# A minibinder against a histidine triad protein from Oscillospiraceae

A tyrosine marks this site on the target, a HIT (histidine triad) family protein from Oscillospiraceae. It closes a helix and is followed by a glycine and a proline, in a turn whose backbone is open to hydrogen bonding. The binder is a helical miniprotein of 71 residues. All structures and binding effects described here are computed, and none is measured.

Target sequence: MKSAEPCMYCQEDNRLCELMLKVAKLDTSTVYLYRETSYPGRCVLAVNRHVHKLTELSEEERNGLFREVTLVAGAIISLYGPQHMNYLILGDKSPHLHVHLVPKYQDGKDWGSVFQMMPSPSKFLEDQEYSRQIALLRQELMGS

Starting binder sequence: QISPRLVPLARKFVKRQLELRAAAAGGGFTPKSQEIFNRVTNDPEEYFQELAREDPAKFRQLARNAKRRFQ

The two are predicted to dock like this:
């Protein structure tokens, strides 16, 4: 795996911070809250090792990743109450392996169709509200 | 039949979910969320008895989550 480019997930720099906010680092992945809020509670899990493909994960990493996807989805369901979760792995433009966890609501955007990766127009919140949601997500993930 | 102690927990759980969802959407409640919020505020026993009758699996999961979070 040759990645000479500075990956935003590896660097956790301003490129990443403009898109999403760190919630917690887990054993296999790191959880981020997505800033664009057309799908309230949308999170991203990025694998802690710089790999591009599911096929590059060890069995332990695959099992750990899906355990953590399930854990975070459970936290989102508990806090926000979506009627269904959408899960998406892409990588064409940002190949560091990551999973979008996108809550869907029957009275919300795009129920019954594919969610928009970058909704237009985009919706954002005040910093205080992101901090509140991050604190709630952390508490839920820690089992308290 | 629903435990009287469970109803306040379930009410709190649903209201906080709807409030968080509204805050995270950057606006107020949707009309459907407002309707549910009003129902659980004004007559939570009727709301949860109906949910338990019509979708018992969903109600049991809600009850487990409410107990875990607030008990």
């Amino acid at each position: 795996m040759k990645s000479a480019e500075p990956c935003m997930y590896c660097q956790e720099d301003n490129r990443l911070c403009e898109l999403m906010l760190k919630v917690a680092k887990l054993d296999t992945s790191t959880v981020y809250l997505y800033r664009e809020t057309s799908y309230p509670g949308r999170c991203v899990l990025a694998v802690n090792r710089h790999v591009h493909k599911l096929t590059e994960l060890s069995e332990e990493e695959r099992n750990g990743l899906f355990r953590e996807v399930t854990l975070v989805a459970g936290a989102i369901i508990s806090l926000y109450g979506p009627q269904h979760m959408n899960y998406l792995i892409l990588g064409d433009k940002s190949p560091h392996l990551h999973v979008h966890l996108v809550p869907k609501y029957q009275d919300g955007k795009d129920w019954g169709s594919v969610f928009q990766m970058m909704p237009s127009p985009s919706k954002f919140l005040e910093d205080q509200e992101y901090s509140r949601q991050i604190a709630l997500l952390r508490q839920e993930l820690m089992g308290s | 039949q629903i435990s009287p102690r469970l109803v306040p927990l379930a009410r709190k759980f649903v209201k906080r979910q709807l409030e968080l969802r509204a805050a995270a959407a950057g606006g107020g409640f949707t009309p459907k969320s407002q309707e549910i919020f009003n129902r659980v505020t004004n007559d939570p026993e009727e709301y949860f008895q109906e949910l338990a009758r019509e979708d018992p699996a969903k109600f049991r999961q809600l009850a487990r989550n409410a107990k875990r979070r607030f008990q």

The tyrosine is the target's Tyr80, and the binder's first helix lies against it, presenting Gln17, Leu20 and Arg21. A loop and the second helix reach the target's Gln106 and Asp107, while the fourth helix approaches its Ser78 and Glu140. Each mutant is made from the current lead, the best design so far, and compared with it.

## The end of the first helix and its loop

The predicted verdict on G26I is reduced binding. The binder's Gly26, in the loop after the first helix, only grazes the target's Leu125. Isoleucine packs against the target's Lys123 instead, while the binder's Arg68 loses its hydrogen bond to the target's Ser78. Glycine allows backbone angles that a branched residue resists, so the loop may pay more in strain than it gains in packing.

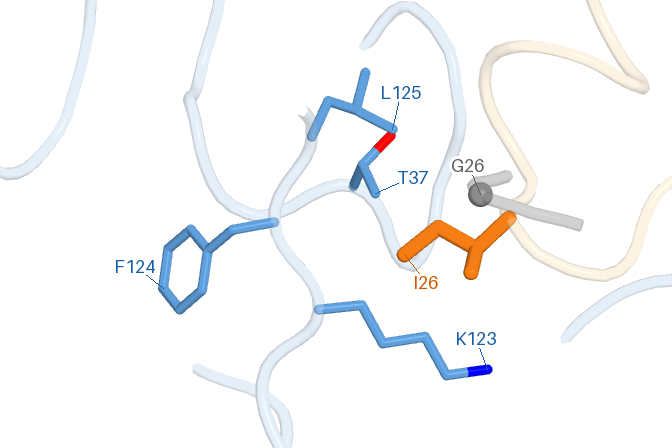
G26I beside the target's Thr37, Lys123, Phe124 and Leu125, with the old side chain in gray, the new one in orange and target residues in blue, as in all the close-ups. Throughout, dashed lines are the polar contacts of just the one model drawn; the text counts only contacts that most of the models share.

With R21E/A25E, the binder is predicted to hold the target far less avidly. In the lead's first helix, Arg21 hydrogen-bonds to the backbone of the target's Tyr80 and Gly81 and packs against its Tyr105, while the backbone of Ala25 bonds to the target's Lys123. The mutant cannot be placed on the target with any confidence. Glutamate cannot donate hydrogen bonds to backbone carbonyls as arginine does, which is a plausible cause, although the two mutations are not tested separately.

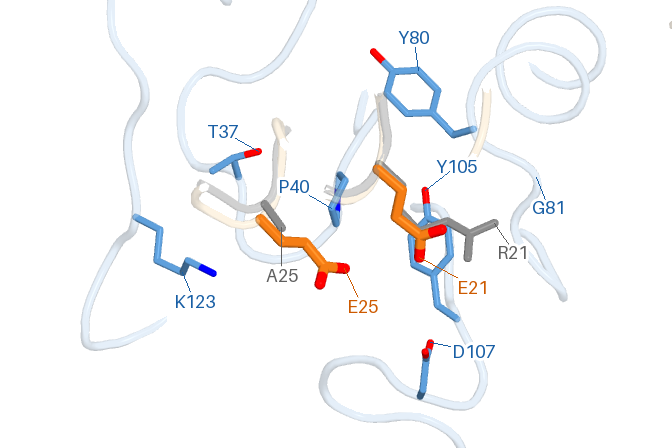
R21E/A25E laid onto the earlier design's pose, near the target's Tyr80, Gly81, Tyr105 and Lys123.

## Around the target's Ser78 and its neighboring turn

Per the model, R68K moves binding neither up nor down. Arg68, in the binder's fourth helix, hydrogen-bonds to the target's Ser78 and forms a salt bridge with its Glu140. Lysine does neither and merely brushes the target's Gly143 and Ser144. The binder's Arg69 picks up a bond to Ser78, which may offset the loss. The starting design remains the lead.

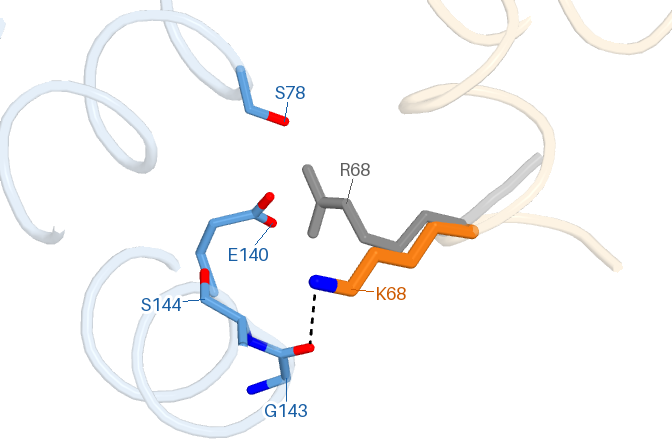
R68K with the target's Ser78, Glu140, Gly143 and Ser144.

R69W has diminished predicted affinity relative to the current lead. Arg69 of the fourth helix is only in slight contact with the target's Ser78, Leu79 and Glu140. Tryptophan hydrogen-bonds to Ser78 and Glu140 and packs against Leu79 and Glu140, and the binder's Ala24 gains contact with the target's Tyr80. These additions do not explain the decline, though removing a positive charge near Glu140 might contribute.

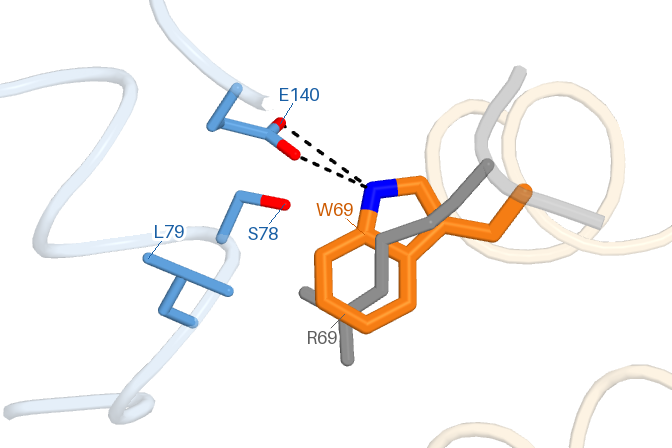
R69W with the target's Ser78, Leu79 and Glu140.

After Q17R, the binder is predicted to bind more loosely. Gln17, in the first helix, hydrogen-bonds to the backbone of the target's Ile77 and Ser78 and packs against its Tyr80. Arginine preserves all of this and also reaches the target's Gly81. Elsewhere, the binder's Ala24 meets Tyr80 and its Arg69 bonds to Ser78. No lost contact accounts for the result, but a longer, charged side chain may be costlier to bury here than a neutral amide.

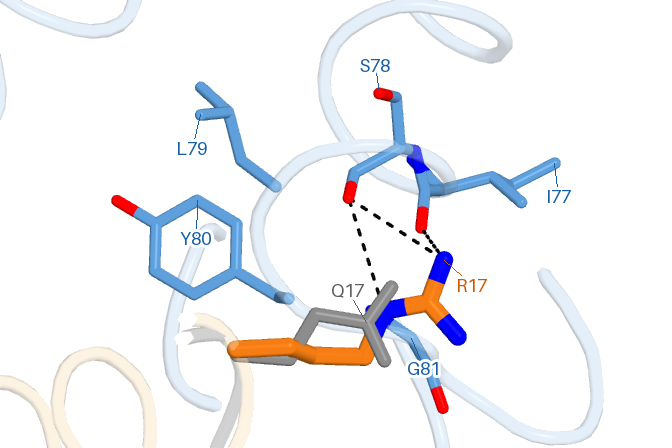
Q17R with the target's Ile77, Ser78, Leu79, Tyr80 and Gly81.

The computed verdict on K58Y is improved binding. Lys58, in the fourth helix, has no lasting contact with the target. Tyrosine hydrogen-bonds to the backbone of the target's Gly81 and packs against Gly81 and Gln83. Lacking a side chain, glycine leaves a surface that plausibly suits a flat ring with a hydroxyl at its tip.

Other binder residues settle in too: Gln61 against the target's Ile77, Asn65 against its Ser78 and Arg21 against its Pro40. The binder's Thr30 stops packing on the target's Asp107, and Arg68 lets go of Ser78. K58Y is carried forward, and this mutant becomes the current lead.

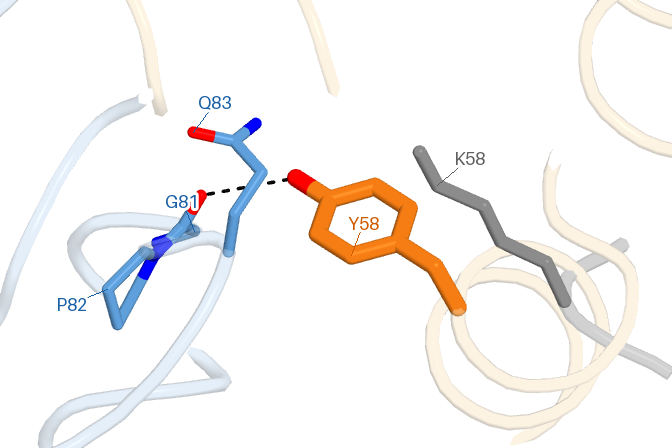
K58Y with the target's Gly81, Pro82 and Gln83.

With Q17I, the binder is expected to bind about as before. Isoleucine cannot reproduce the hydrogen bonds from Gln17 to the target's Ile77 and Ser78, but it packs against the target's Leu79, Tyr80 and Gly81. The binder's Gln61 gains a bond to the backbone of the target's Pro82. Its Asn65 leaves Ser78, and its Arg69 trades bonds with the side chains of the target's Ser78 and Glu140 for one to the Ser78 backbone. Gains and losses appear to balance, and the lead keeps Gln17.

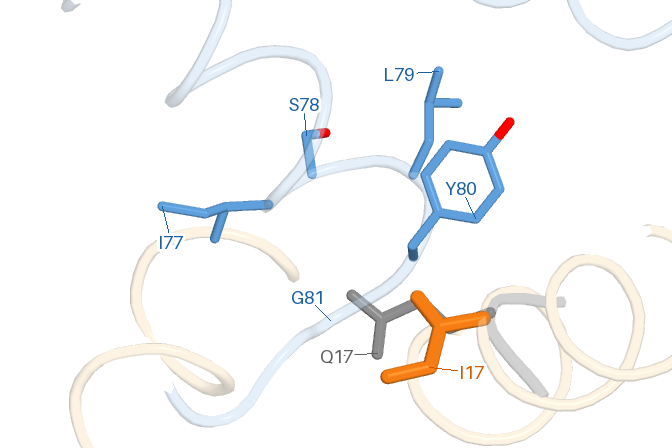
Q17I with the target's Ile77, Ser78, Leu79, Tyr80 and Gly81.

## The second helix and the rim of the site

In the model, F37Y leaves binding essentially level. Neither phenylalanine nor tyrosine at this position in the binder's second helix keeps contact with the target, so the added hydroxyl has no partner across the interface. The mutation is not retained.

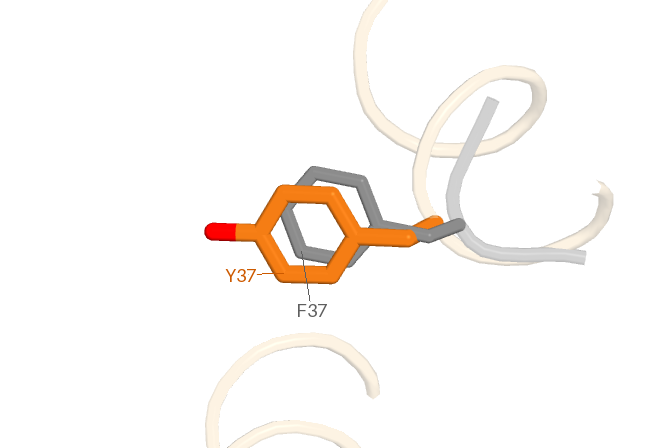
F37Y, with no target residue close enough to be drawn.

R68K, now made alongside Tyr58, retains the predicted affinity of the current lead. The binder's Arg68 again gives up its salt bridge with the target's Glu140, and lysine again only skims the target's Gly143 and Ser144. This particular bridge seems dispensable, perhaps because the binder's Arg69 can also pair with Glu140. The lead is unchanged.

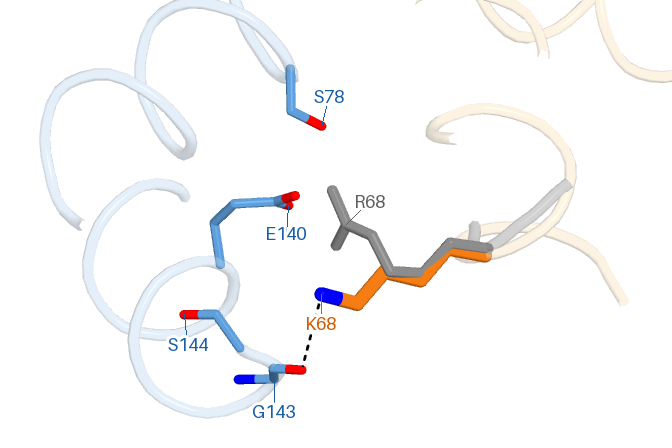
R68K with the target's Ser78, Glu140, Gly143 and Ser144.

After T30K/N65Q, the binder is expected to bind far more loosely. In the binder's loop, Thr30 hydrogen-bonds to the target's Asp107, whereas lysine packs on that residue and bonds to its backbone. In the fourth helix, Asn65 packs against the target's Ser78, but the longer glutamine makes only glancing contact with Ile77 and Ser78.

The binder's Tyr58 also loses its bond to the target's Gly81 and its packing on Gln83, and Arg21 leaves the target's Pro40. Disturbing the tyrosine may explain much of the drop, though neither mutation can be singled out.

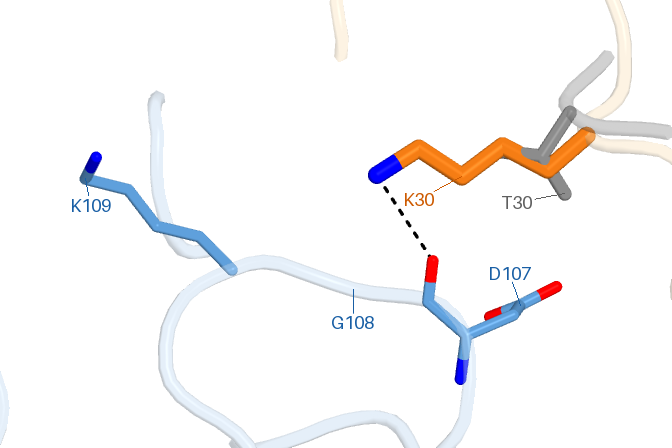
T30K with the target's Asp107, Gly108 and Lys109.

## Along the first and fourth helices

The modelled verdict on F13R is unchanged binding. Phe13 of the first helix packs against the target's Ser78, and arginine instead hydrogen-bonds to that serine's side chain and backbone. The binder's Gln17 gains packing on the target's Gly81, but its Arg21 leaves Pro40 and its Arg69 loses hold of the target's Ser78 and Glu140. One arginine seems to displace another for no net benefit, and the lead stays as it is.

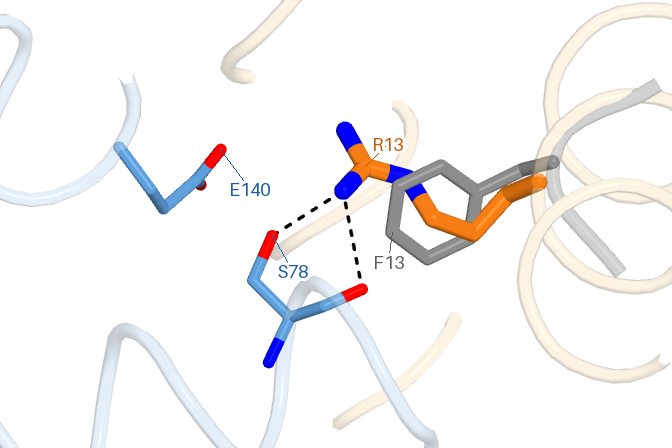
F13R with the target's Ser78 and Glu140.

With A23K/Y58A, the binder is predicted to bind less avidly. Ala23, in the first helix, lies at the fringe of the target's Leu125, Glu129 and Arg132, and lysine brings a like charge close to that arginine. Alanine at binder position 58 abandons the target's Gly81 and Gln83. The binder's Gln61 and Asn65 lose their packing as well, although its Thr30 regains packing on the target's Asp107. The result agrees with the earlier gain from tyrosine, but charge repulsion could share the blame.

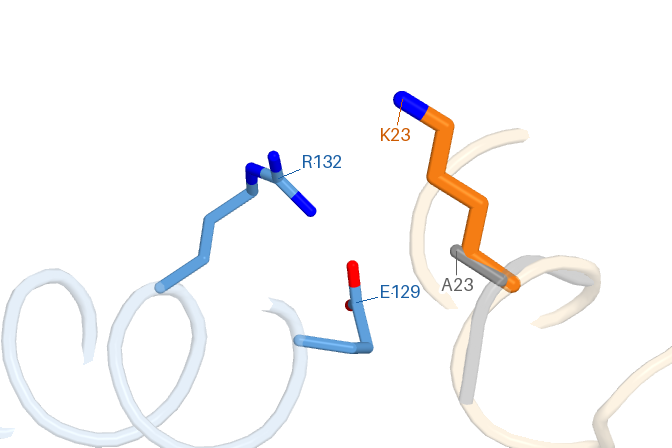
A23K with the target's Glu129 and Arg132.

Per the model, binding after F13V/N65V moves upward. The binder's Phe13 and Asn65 both pack against the target's Ser78. After mutation, Val65 keeps that contact and Val13 no longer engages the target. The binder's Gln17 now packs on the target's Gly81, Arg21 packs on its Tyr80, and Gln61 bonds to the backbone of its Pro82. In exchange, Arg21 gives up Pro40 and its bond to Gly81, and the binder's Ala25 releases the target's Lys123.

Less bulk around Ser78 may let the helices seat differently, and valine is easier to bury than an amide, but the credit belongs to the pair. Both mutations join Tyr58 in the new lead.

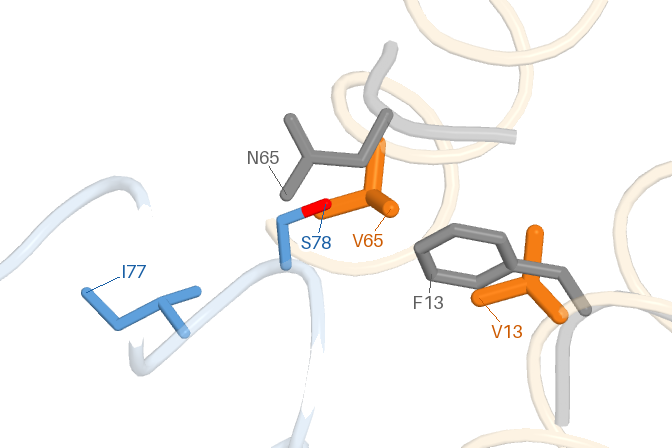
F13V/N65V with the target's Ile77 and Ser78.

D55N keeps the computed affinity of the current lead. Aspartate and asparagine at this binder loop position both make only marginal contact with the target's Gln106, so the charge appears to matter little. The lead retains Asp55.

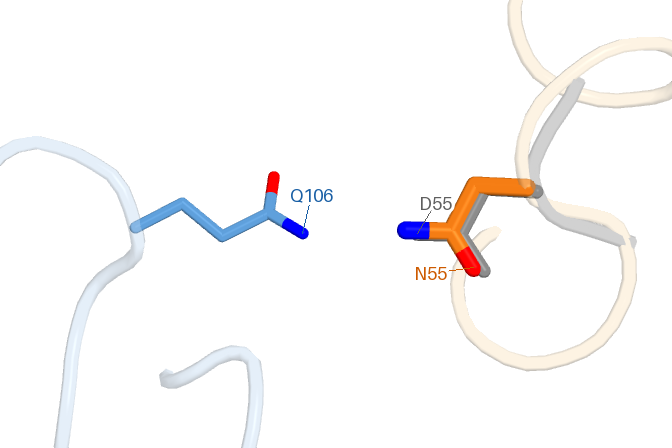
D55N with the target's Gln106.

## The face of the target's Tyr80

After Q17I on the current lead, the binder is expected to bind more loosely. Here Gln17 already packs against the target's Leu79, Tyr80 and Gly81, besides bonding to the backbone of its Ile77 and Ser78. Isoleucine keeps only the packing on Tyr80 and Gly81. The binder's Arg21 stops packing on Tyr80 and recovers its bond to Gly81, and its Ala25 rejoins the target's Lys123.

The same mutation was neutral earlier, when it brought new packing and a bond from the binder's Gln61. This lead already has those, so there may be little left to offset the missing hydrogen bonds.

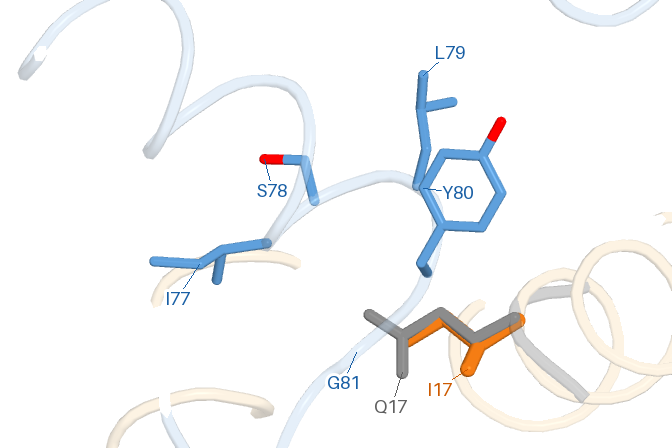
Q17I with the target's Ile77, Ser78, Leu79, Tyr80 and Gly81.

The predicted verdict on L20K/A24I, both in the first helix, is reduced binding. Leu20 packs against the target's Leu79, Tyr80, Gln133 and Leu136. Lysine loses Gln133 and carries a charge into a largely nonpolar patch. Isoleucine keeps the backbone bond of Ala24 to the target's Thr37 and its packing on Pro40, and extends to the target's Tyr80, Leu125 and Gln133. The charge, the added bulk or both could be responsible.

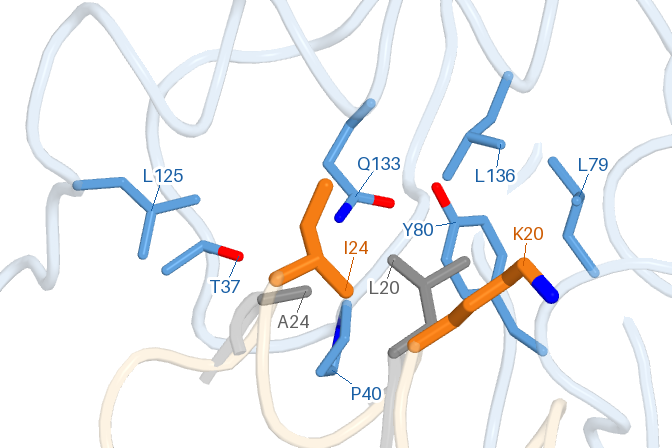
L20K/A24I with the target's Thr37, Pro40, Leu79, Tyr80, Leu125, Gln133 and Leu136.

With A24L/R69K, the binder is predicted to bind less avidly. Leucine preserves the contacts of Ala24 and reaches the target's Tyr80 and Gln133, but the binder's Leu20 loses Gln133. Lysine at binder position 69 maintains the salt bridge with the target's Glu140. Crowding of Leu20 is a reasonable inference, although a cost from replacing Arg69 cannot be excluded.

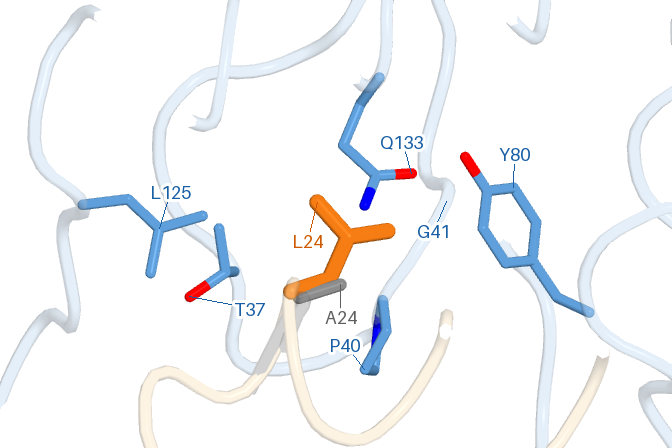
A24L with the target's Thr37, Pro40, Tyr80, Leu125 and Gln133.

## The interface as a whole

The best design is F13V/K58Y/N65V. It is predicted to bind far better than the starting design, and its interface is modelled with confidence.

Final binder sequence: QISPRLVPLARKVVKRQLELRAAAAGGGFTPKSQEIFNRVTNDPEEYFQELAREDPAYFRQLARVAKRRFQ

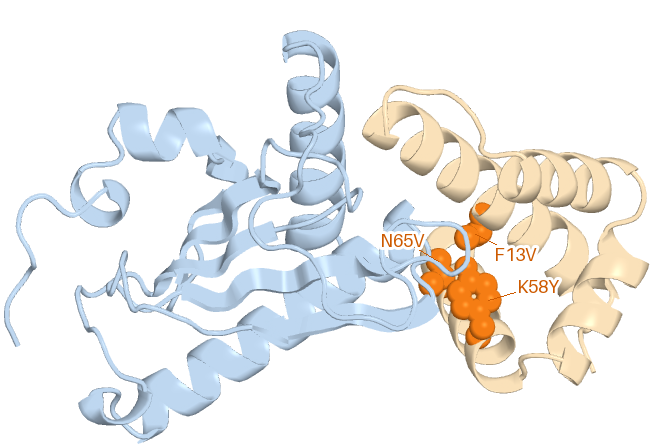
The whole final complex, with the target in pale blue, the binder in pale orange and the side chains that differ from the start as orange spheres.

The predictions favor a binder that grips the target's stretch from Ile77 to Gln83 with two helices. The first supplies a neutral amide, Gln17, for the target backbone, a nonpolar Leu20 for the patch of Leu79, Tyr80 and Leu136, and Arg21 to bond to Tyr80 and pack against it and Tyr105. A small Ala24 fits by the target's Thr37 and Pro40. The fourth helix supplies the ring and hydroxyl of Tyr58 at the target's Gly81, the clearest single gain, with Gln61 at its Ile77 and Pro82. Compact Val65 is favored at the target's Ser78 when paired with Val13.

At the edges, the binder's Arg69 pairs with the target's Glu140, and its Thr30, Lys32 and Ser33 meet the target's Asp107. Binder positions 37, 55 and 68 tolerate the conservative changes tried.

The predictions disfavor isoleucine at binder position 26, arginine at 17, tryptophan at 69 and, once the glutamine is well packed, isoleucine at 17. Paired mutations also warn against glutamates at 21 and 25, lysine at 20 or 23, bulk at 24, and lysine at 30 with glutamine at 65. Added contact alone is a poor guide on this target, where a side chain is best judged by how it fits with its neighbors.